# Design review: a minibinder for a Burkholderiaceae helix-turn-helix protein

The target is a helix-turn-helix domain-containing protein from Burkholderiaceae.

Target sequence: MPVVTAARALFAHNVRHHRTRLGVSQVALAHAAGLGRNVVPNIELRASNVRLDTVNRLAVALDIDPCILLAPPTERYSVGYSERALDEVVSLNLRTLRSRLGMSQEQTAVAAGLVRNYVYKIESRNVAAITLDTLDALASALQVECWQLLV

Starting binder sequence: MSLEEKLDKKIEKYIGNPEKLMEALEEGAKVMMKHGEKDTLQAILLQATRKVRKNPELQDQIVALIRKINQ

This is the structural model for those sequences.
Amino acid sequence: MPVVTAARALFAHNVRHHRTRLGVSQVALAHAAGLGRNVVPNIELRASNVRLDTVNRLAVALDIDPCILLAPPTERYSVGYSERALDEVVSLNLRTLRSRLGMSQEQTAVAAGLVRNYVYKIESRNVAAITLDTLDALASALQVECWQLLV
Amino acid sequence: MSLEEKLDKKIEKYIGNPEKLMEALEEGAKVMMKHGEKDTLQAILLQATRKVRKNPELQDQIVALIRKINQ
């Protein structure tokens, strides 16, 4: 049976919430974000381990900060519109947070269940696109919420 | 030229004129709904709200149009 991470569940909920507040269909939102027509339905069913690039595209289309899409559904994150390079933001936060915990890049990757050099690749900007499941694993290893990696 | 392309061009032409923009959006909405292009229309309207983010009153009018076409 597939395992649904907290990141997928939060993302699915927030995408649906903000989309329905605007009154747009899943197909319309996917189109506005430059995504395939099945992307938003699969996200809302928690069936998709999308890359942070997709998170950013949907945030842009919805005109909200991408950290809102991974935060608890509350109004206390009423930040202004922001376009950010999310992989770069995660890289900087990862370095800061793991250093606070006294963890090496390798210790962090192992704690997240990732290949040994994964954190090195992220922090050196020699990285494949980060996915929701990977973001969730890193957040768990660092004892933070997913949205805190995107701030 | 597709209905989508025609409406996109009108949006670009009138982006600095709220009254003409809303006229173009409402006219384009009637045509696109008549031709069964509801999802494409909603995408165009949503993208338009982003383009006018400095004018919240105009954004509200576009969102109201999005909700109206759902009725």

All structures and changes in binding described here are computed predictions, and none has been checked by measurement.

## Step 1: Arg67Gln

The edit is Arg67Gln, in the binder's fourth helix, and the predicted verdict is stronger binding. Arginine and glutamine both hydrogen-bond to the backbone of target Arg21, so the contacts do not explain the gain. Possibly it helps to keep that bond while removing a positive charge near a target arginine. Gln67 joins the baseline.

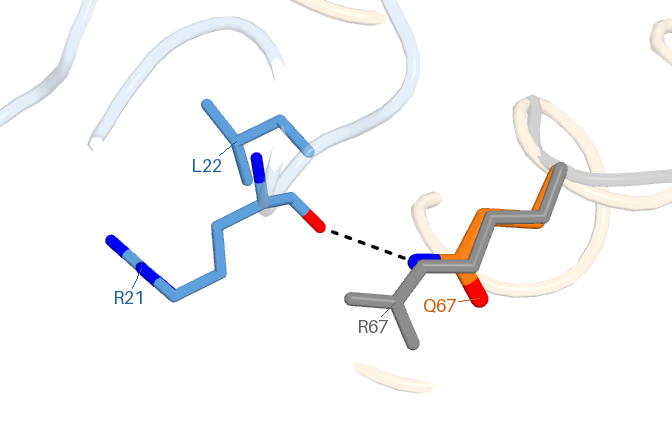
Arg67Gln beside target Arg21 and Leu22, with the old side chain in gray, the new one in orange and target residues in blue. These views use one predicted model apiece and draw its polar contacts as dashes; the text follows the consensus of the predictions, so the two can differ.

## Step 2: Glu4Met and Gln42Phe

Were the binder to take on Glu4Met and Gln42Phe, the expected result would be a large loss of binding. In the baseline, Glu4 in the first helix hydrogen-bonds to target His31, while Gln42 in the third bonds to target Gly23 and Ser25 and rests against Val24 and Ala28. Neither replacement suits those polar roles. The variant cannot be placed reliably on the target, however, and either edit could be responsible. Neither is kept.

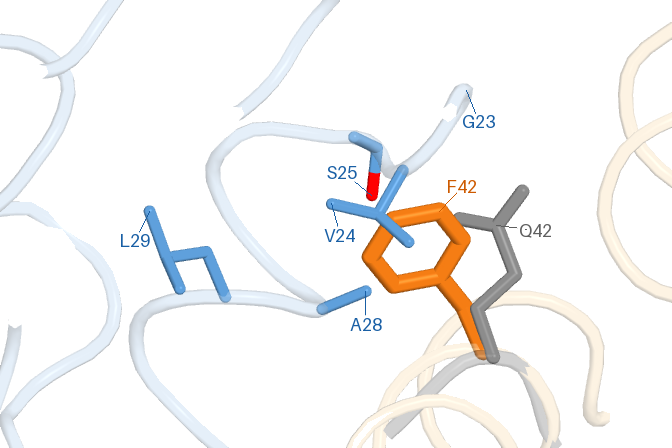
Gln42Phe laid onto the baseline pose, with target Gly23, Val24, Ser25, Ala28 and Leu29.

## Step 3: Lys9Glu

The computed outcome of Lys9Glu for engagement of the target is essentially no change. Neither side chain at this first-helix position makes lasting contact with the target, which probably explains why a charge reversal is tolerated. The baseline keeps Lys9.

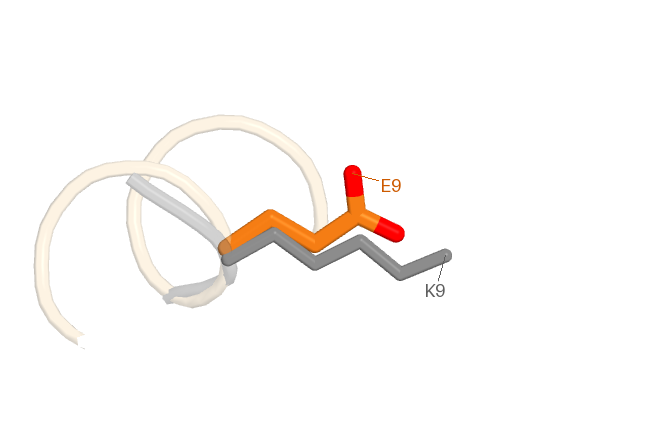
Lys9Glu, with no target residue near enough to draw.

## Step 4: Glu4Asp and Arg53Glu

The model says Glu4Asp with Arg53Glu weakens the interface. The shorter Asp4 loses the hydrogen bond to target His31. Binder Arg53, in a loop, forms a salt bridge with target Asp63 and lies against Tyr81, whereas Glu53 gives up both and sets a negative charge near Asp63. Repulsion is a plausible cause, though its share cannot be separated from that of the lost bond. Both edits are dropped.

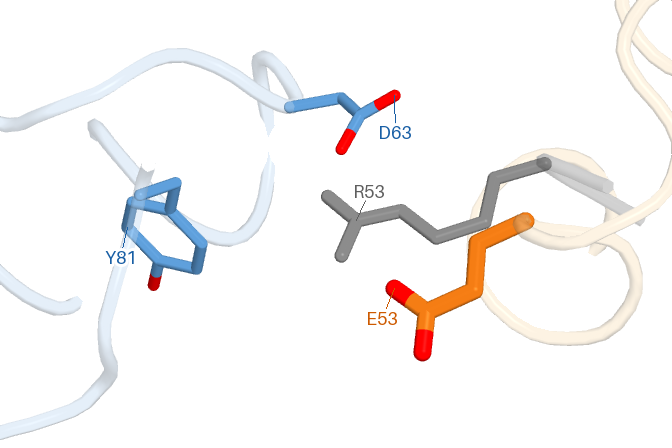
Arg53Glu with target Asp63 and Tyr81.

## Step 5: Leu46Val and Arg50Phe

The edits are Leu46Val and Arg50Phe, both in the third helix, and the predicted verdict is much weaker binding. In the baseline, Leu46 meets target Val24 and Ala61, and Arg50 lies against target Val60 and Asp63. The variant yields no trustworthy bound structure. Valine may be too short for its hydrophobic partners, or the rigid phenyl ring may fit poorly where a flexible chain lay. The baseline stands.

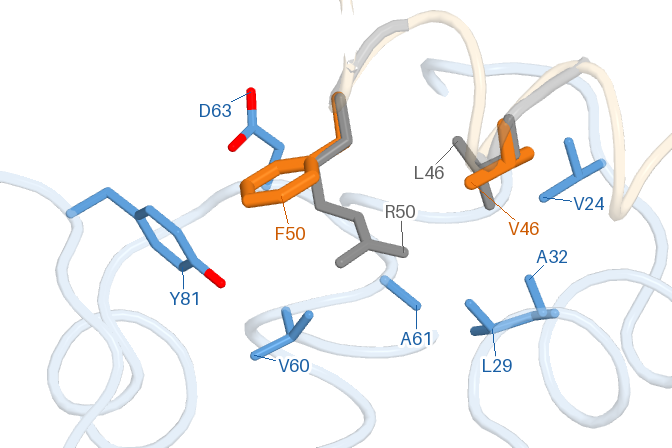
Leu46Val and Arg50Phe laid onto the baseline pose, among target residues including Val24, Val60, Ala61 and Asp63.

## Step 6: Ile11Val and Asn70Ser

Were the binder to take on Ile11Val and Asn70Ser, the expected result would be improved binding. Position 11, in the first helix, has no persistent target contact before or after. In the fourth helix, Asn70 hydrogen-bonds to the backbone of target Gly23, while Ser70 simply nestles against that residue. Binder Gln42 also loses contact with target Val24. A small side chain may suit the exposed glycine backbone, but the contacts offer no clear explanation and neither edit is tested alone. Both enter the baseline.

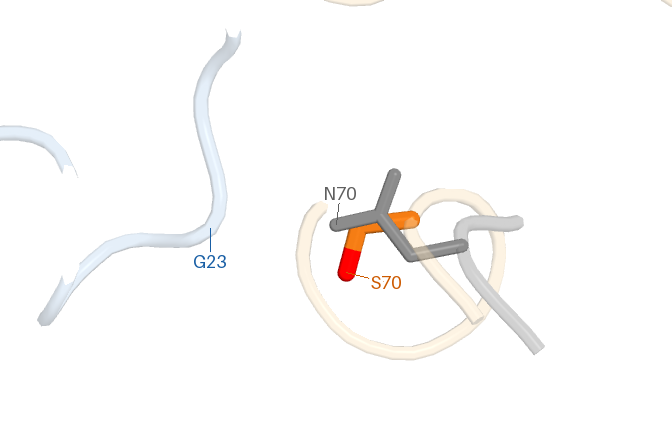
Asn70Ser beside target Gly23.

## Step 7: Leu46Met

The computed outcome of Leu46Met for engagement of the target is a loss. Met46 keeps leucine's contacts with target Val24 and Ala61 and also reaches Leu22, Leu29 and Ala32. Nearby, binder Gln42 regains target Val24, and binder Arg50 adds a bond to the backbone of target Val60 and a contact with Asp63, while binder Ala43 loses target Ala28.

A wider set of contacts therefore need not mean a better design. Methionine may pay a price for ordering its flexible chain, or may shift how the third helix sits. Leu46 stays.

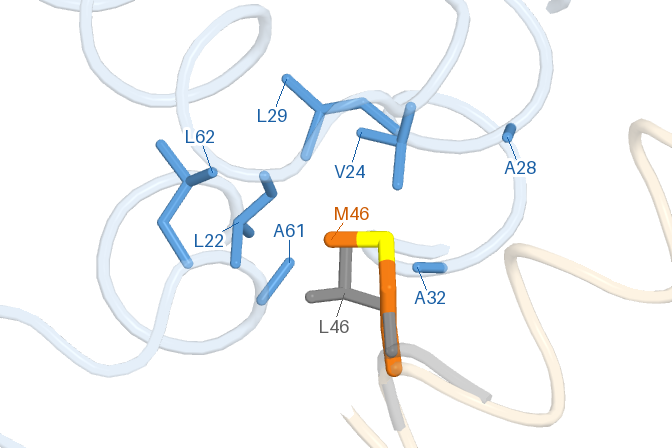
Leu46Met among target residues including Leu22, Val24, Leu29, Ala32 and Ala61.

## Step 8: Gly16Lys

The model says Gly16Lys leaves the interface about as strong as before. This binder loop position does not engage the target steadily with either residue, so the added charge presumably finds no partner. The baseline retains Gly16.

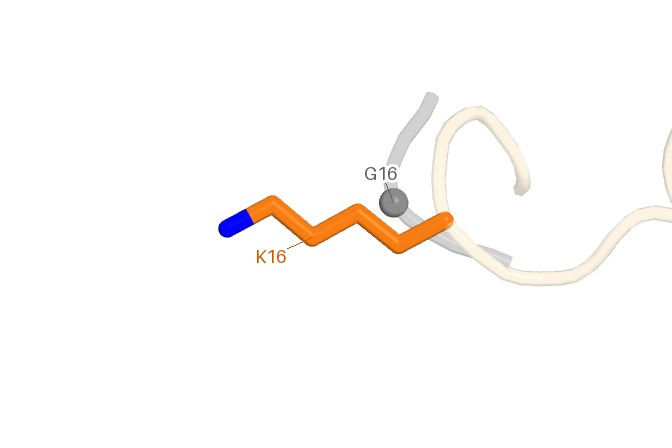
Gly16Lys, with no target residue within drawing range.

## Step 9: Glu4Ser and Ser70Glu

The edits are Glu4Ser and Ser70Glu, and the predicted verdict is strongly destabilizing for binding. Ser4 loses the hydrogen bond to target His31, and Glu70 only grazes target Gly23, where serine sits snugly. A long, charged side chain may be a poor match for that stretch of backbone, but both sites lose contact and either could drive the result. Neither edit is carried forward.

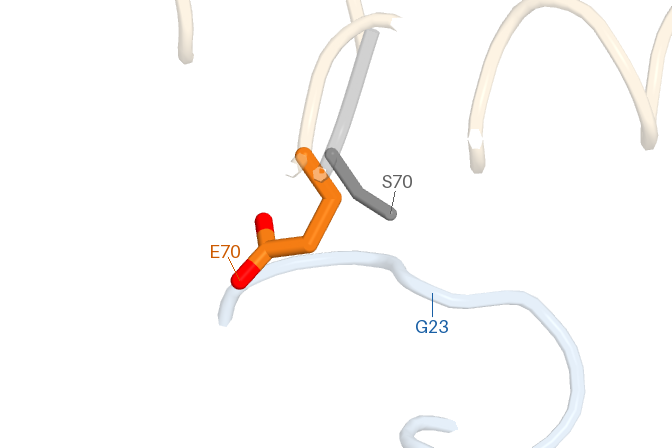
Ser70Glu beside target Gly23.

## Step 10: Gln42Phe and Gln47His

Were the binder to take on Gln42Phe and Gln47His, binding would be expected to fall sharply. Both third-helix glutamines hydrogen-bond to the target's backbone, Gln42 at Gly23 and Ser25, and Gln47 at Ala32. No dependable arrangement of the complex emerges for the variant. Gln42Phe is shared with step 2 and its ring cannot make those bonds, which makes it a suspect without isolating it. The baseline is unchanged.

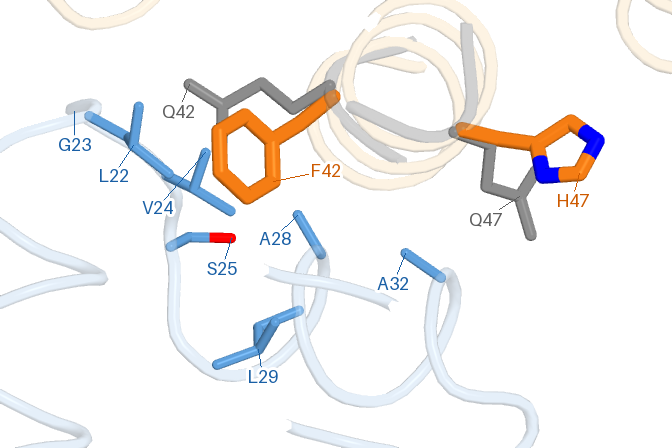
Gln42Phe and Gln47His laid onto the baseline pose, with target residues including Gly23, Ser25, Ala28 and Ala32.

## Step 11: Gln47Met

The computed outcome of Gln47Met is little or no change in binding. Methionine stays against target Ala32 but gives up the hydrogen bond to its backbone. That bond appears dispensable, or else the more hydrophobic side chain makes up for it. Gln47 remains in the baseline.

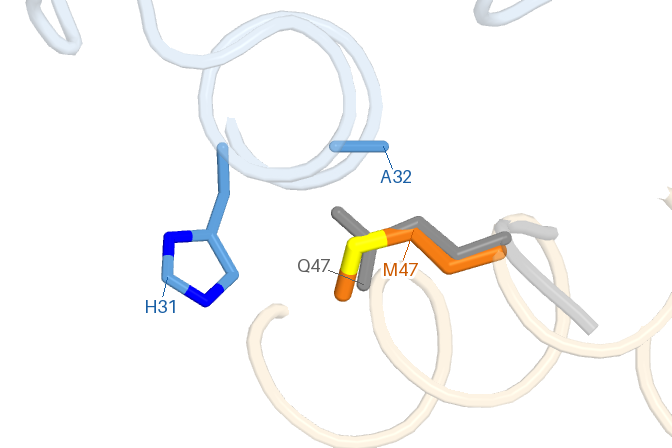
Gln47Met with target His31 and Ala32.

## Step 12: Glu4Arg and Gln42Ser

The model says Glu4Arg with Gln42Ser greatly weakens the interface. Arg4 merely brushes target His31, without glutamate's hydrogen bond. Ser42 loses the bonds to the backbone of target Gly23 and Ser25 and hardly reaches Ala28. Serine is polar but seems too short to do glutamine's job, although the cost cannot be divided between the edits. Both are set aside.

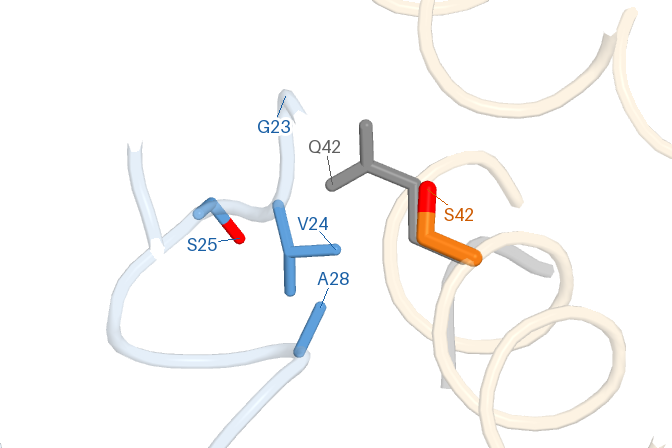
Gln42Ser with target Gly23, Val24, Ser25 and Ala28.

## Step 13: Glu4Gln and Gln42Glu

The edits are Glu4Gln and Gln42Glu, and the predicted verdict is a large drop in binding. Gln4 makes only glancing contact with target His31. Glu42 touches target Val24 and still bonds to the backbone of Ser25, but loses Gly23 and Ala28. Binder Ile66 gains a contact with target Gly23.

Both swaps preserve size, which points to charge and hydrogen bonding. Glutamine's amide can both donate and accept, whereas a charged glutamate only accepts, and that could explain the missing bond to target Gly23. Neither edit is kept.

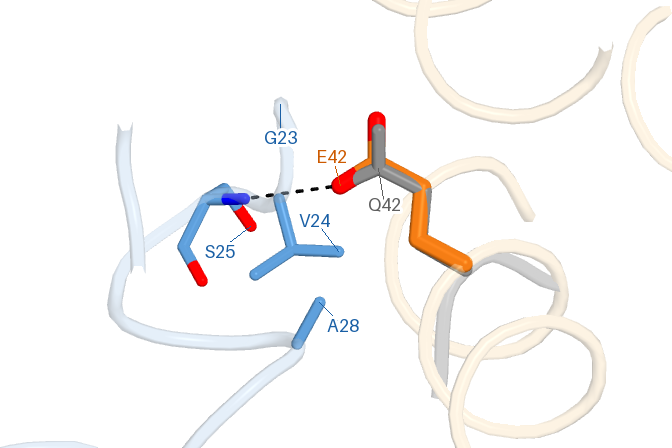
Gln42Glu with target Gly23, Val24, Ser25 and Ala28.

## Step 14: Asp39Val and Arg50Leu

Were the binder to take on Asp39Val and Arg50Leu, the expected result would be far weaker binding. Asp39, in the third helix, hydrogen-bonds to target Ser25 and sits against Val27 and Ala28, while binder Arg50 touches target Val60. The variant's position on the target is too uncertain to read contacts from. Valine's side chain cannot replace the bond to Ser25, a plausible cause, but Leu50 may contribute too. The baseline holds.

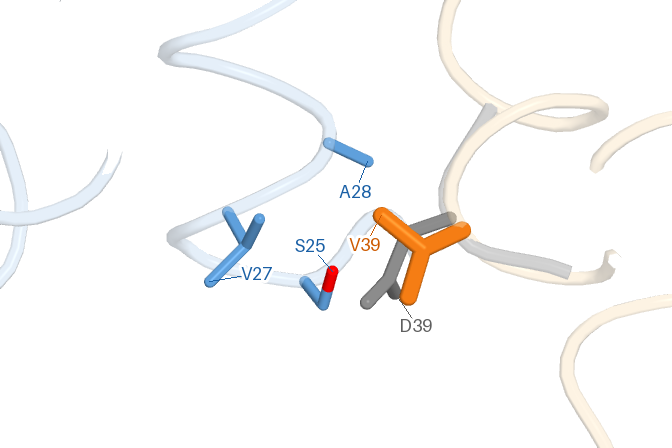
Asp39Val with target Ser25, Val27 and Ala28.

## Step 15: Leu46Gly

The computed outcome of Leu46Gly for engagement of the target is a large loss. The edit removes the side chain that meets target Val24 and Ala61, and the model no longer settles on a credible complex. Glycine probably leaves a gap at this hydrophobic patch and may also loosen the binder's helix. Leu46 is retained.

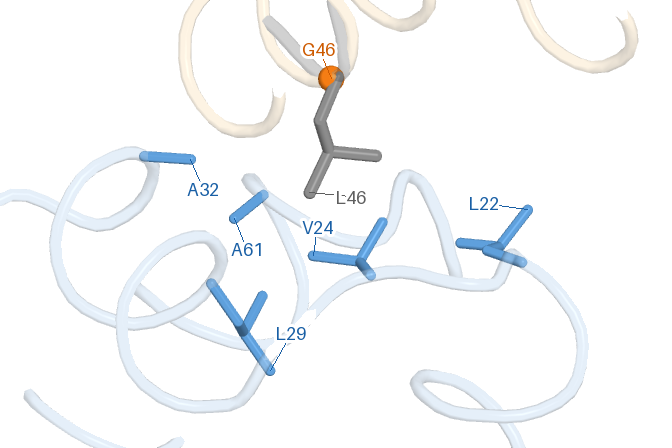
Leu46Gly laid onto the baseline pose, with target Leu22, Val24, Leu29, Ala32 and Ala61.

## Step 16: Asp39Ser

The model says Asp39Ser severely weakens the interface. Ser39 still touches target Val27 but loses Ala28 and the hydrogen bond to Ser25. Binder Leu46 also parts from target Ala61, and new interactions of binder Ile66 and Ser70 with target Gly23 do not compensate. This single edit suggests that aspartate's bond helps seat the third helix, a reading that also fits step 14. Asp39 stays.

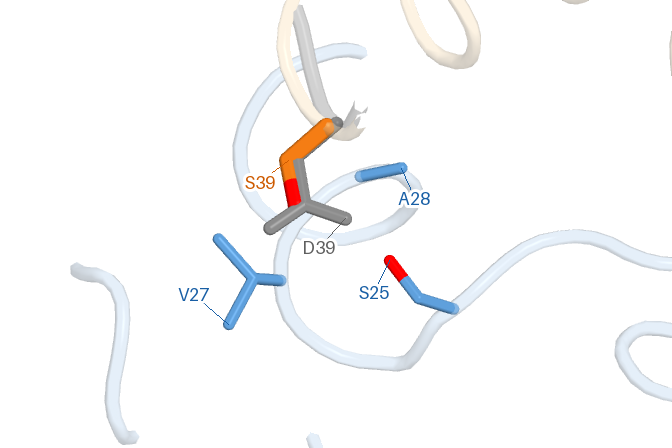
Asp39Ser with target Ser25, Val27 and Ala28.

## Step 17: Arg50Val

The edit is Arg50Val, and the predicted verdict is stronger binding. Where arginine touches target Val60, valine rests against Ala61. Binder Gln42 regains target Val24, while binder Asp39 loses target Ala28. A compact hydrophobic side chain may suit this nonpolar spot better than an arginine that forms no salt bridge in the baseline. The losses with Phe50 and Leu50 do not contradict this, since each comes with an edit at a position that is sensitive on its own. Val50 joins the baseline.

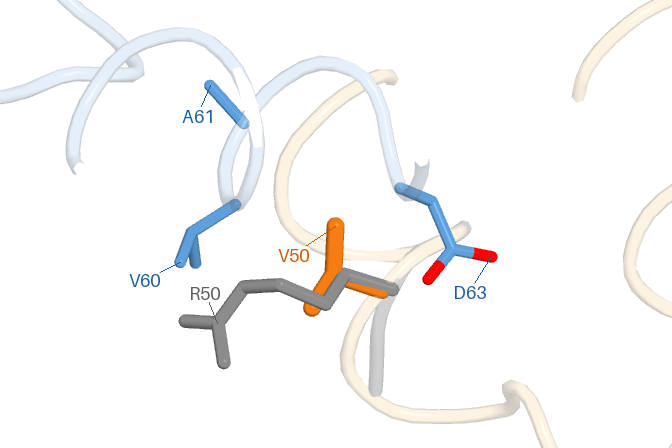
Arg50Val with target Val60, Ala61 and Asp63.

## The resulting design: Ile11Val, Arg50Val, Arg67Gln and Asn70Ser

The best design combines the edits of steps 1, 6 and 17. It is predicted to bind far better than the starting binder, and its interface is modelled with confidence.

Final binder sequence: MSLEEKLDKKVEKYIGNPEKLMEALEEGAKVMMKHGEKDTLQAILLQATVKVRKNPELQDQIVALIQKISQ

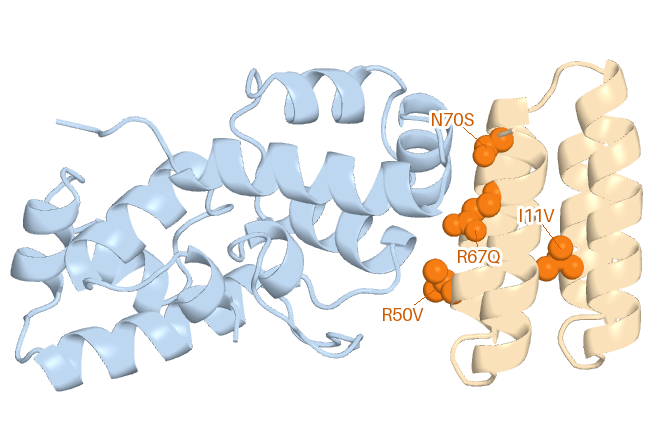
The whole final complex, with the target in pale blue, the binder in pale orange and the side chains that differ from the start as orange spheres.

## What this target wants from a binder

The predictions favor an interface carried by the binder's third helix. They favor aspartate at 39 to bond with target Ser25, and leucine at 46 for the hydrophobic patch around target Val24, where methionine fares worse and glycine far worse. Glutamine at 42 suits the backbone of target Gly23 and Ser25, though the evidence comes only from paired edits. Binder Ala43 lies against target Ala28, His31 and Ala32, position 47 accepts glutamine or methionine, and position 50 prefers valine to arginine.

Around that helix, the favored design keeps Glu4 for target His31 and Arg53 for target Asp63 and Tyr81, neither tested alone. In the fourth helix it has a neutral Gln67 by target Arg21 and a small Ser70, whose benefit is not separated from that of Val11. Binder Gln59 bonds to target Asp63, and binder Val63 and Ile66 cover target Leu22 and Val24 respectively, but no step probes these positions.

The predictions argue against shrinking binder Leu46, against giving up the hydrogen bonds of Asp39 or Gln42, and, more tentatively, against placing an acid near target Asp63. The edits at binder positions 9 and 16 bring no predicted benefit, and extra contacts alone are no reason to keep an edit.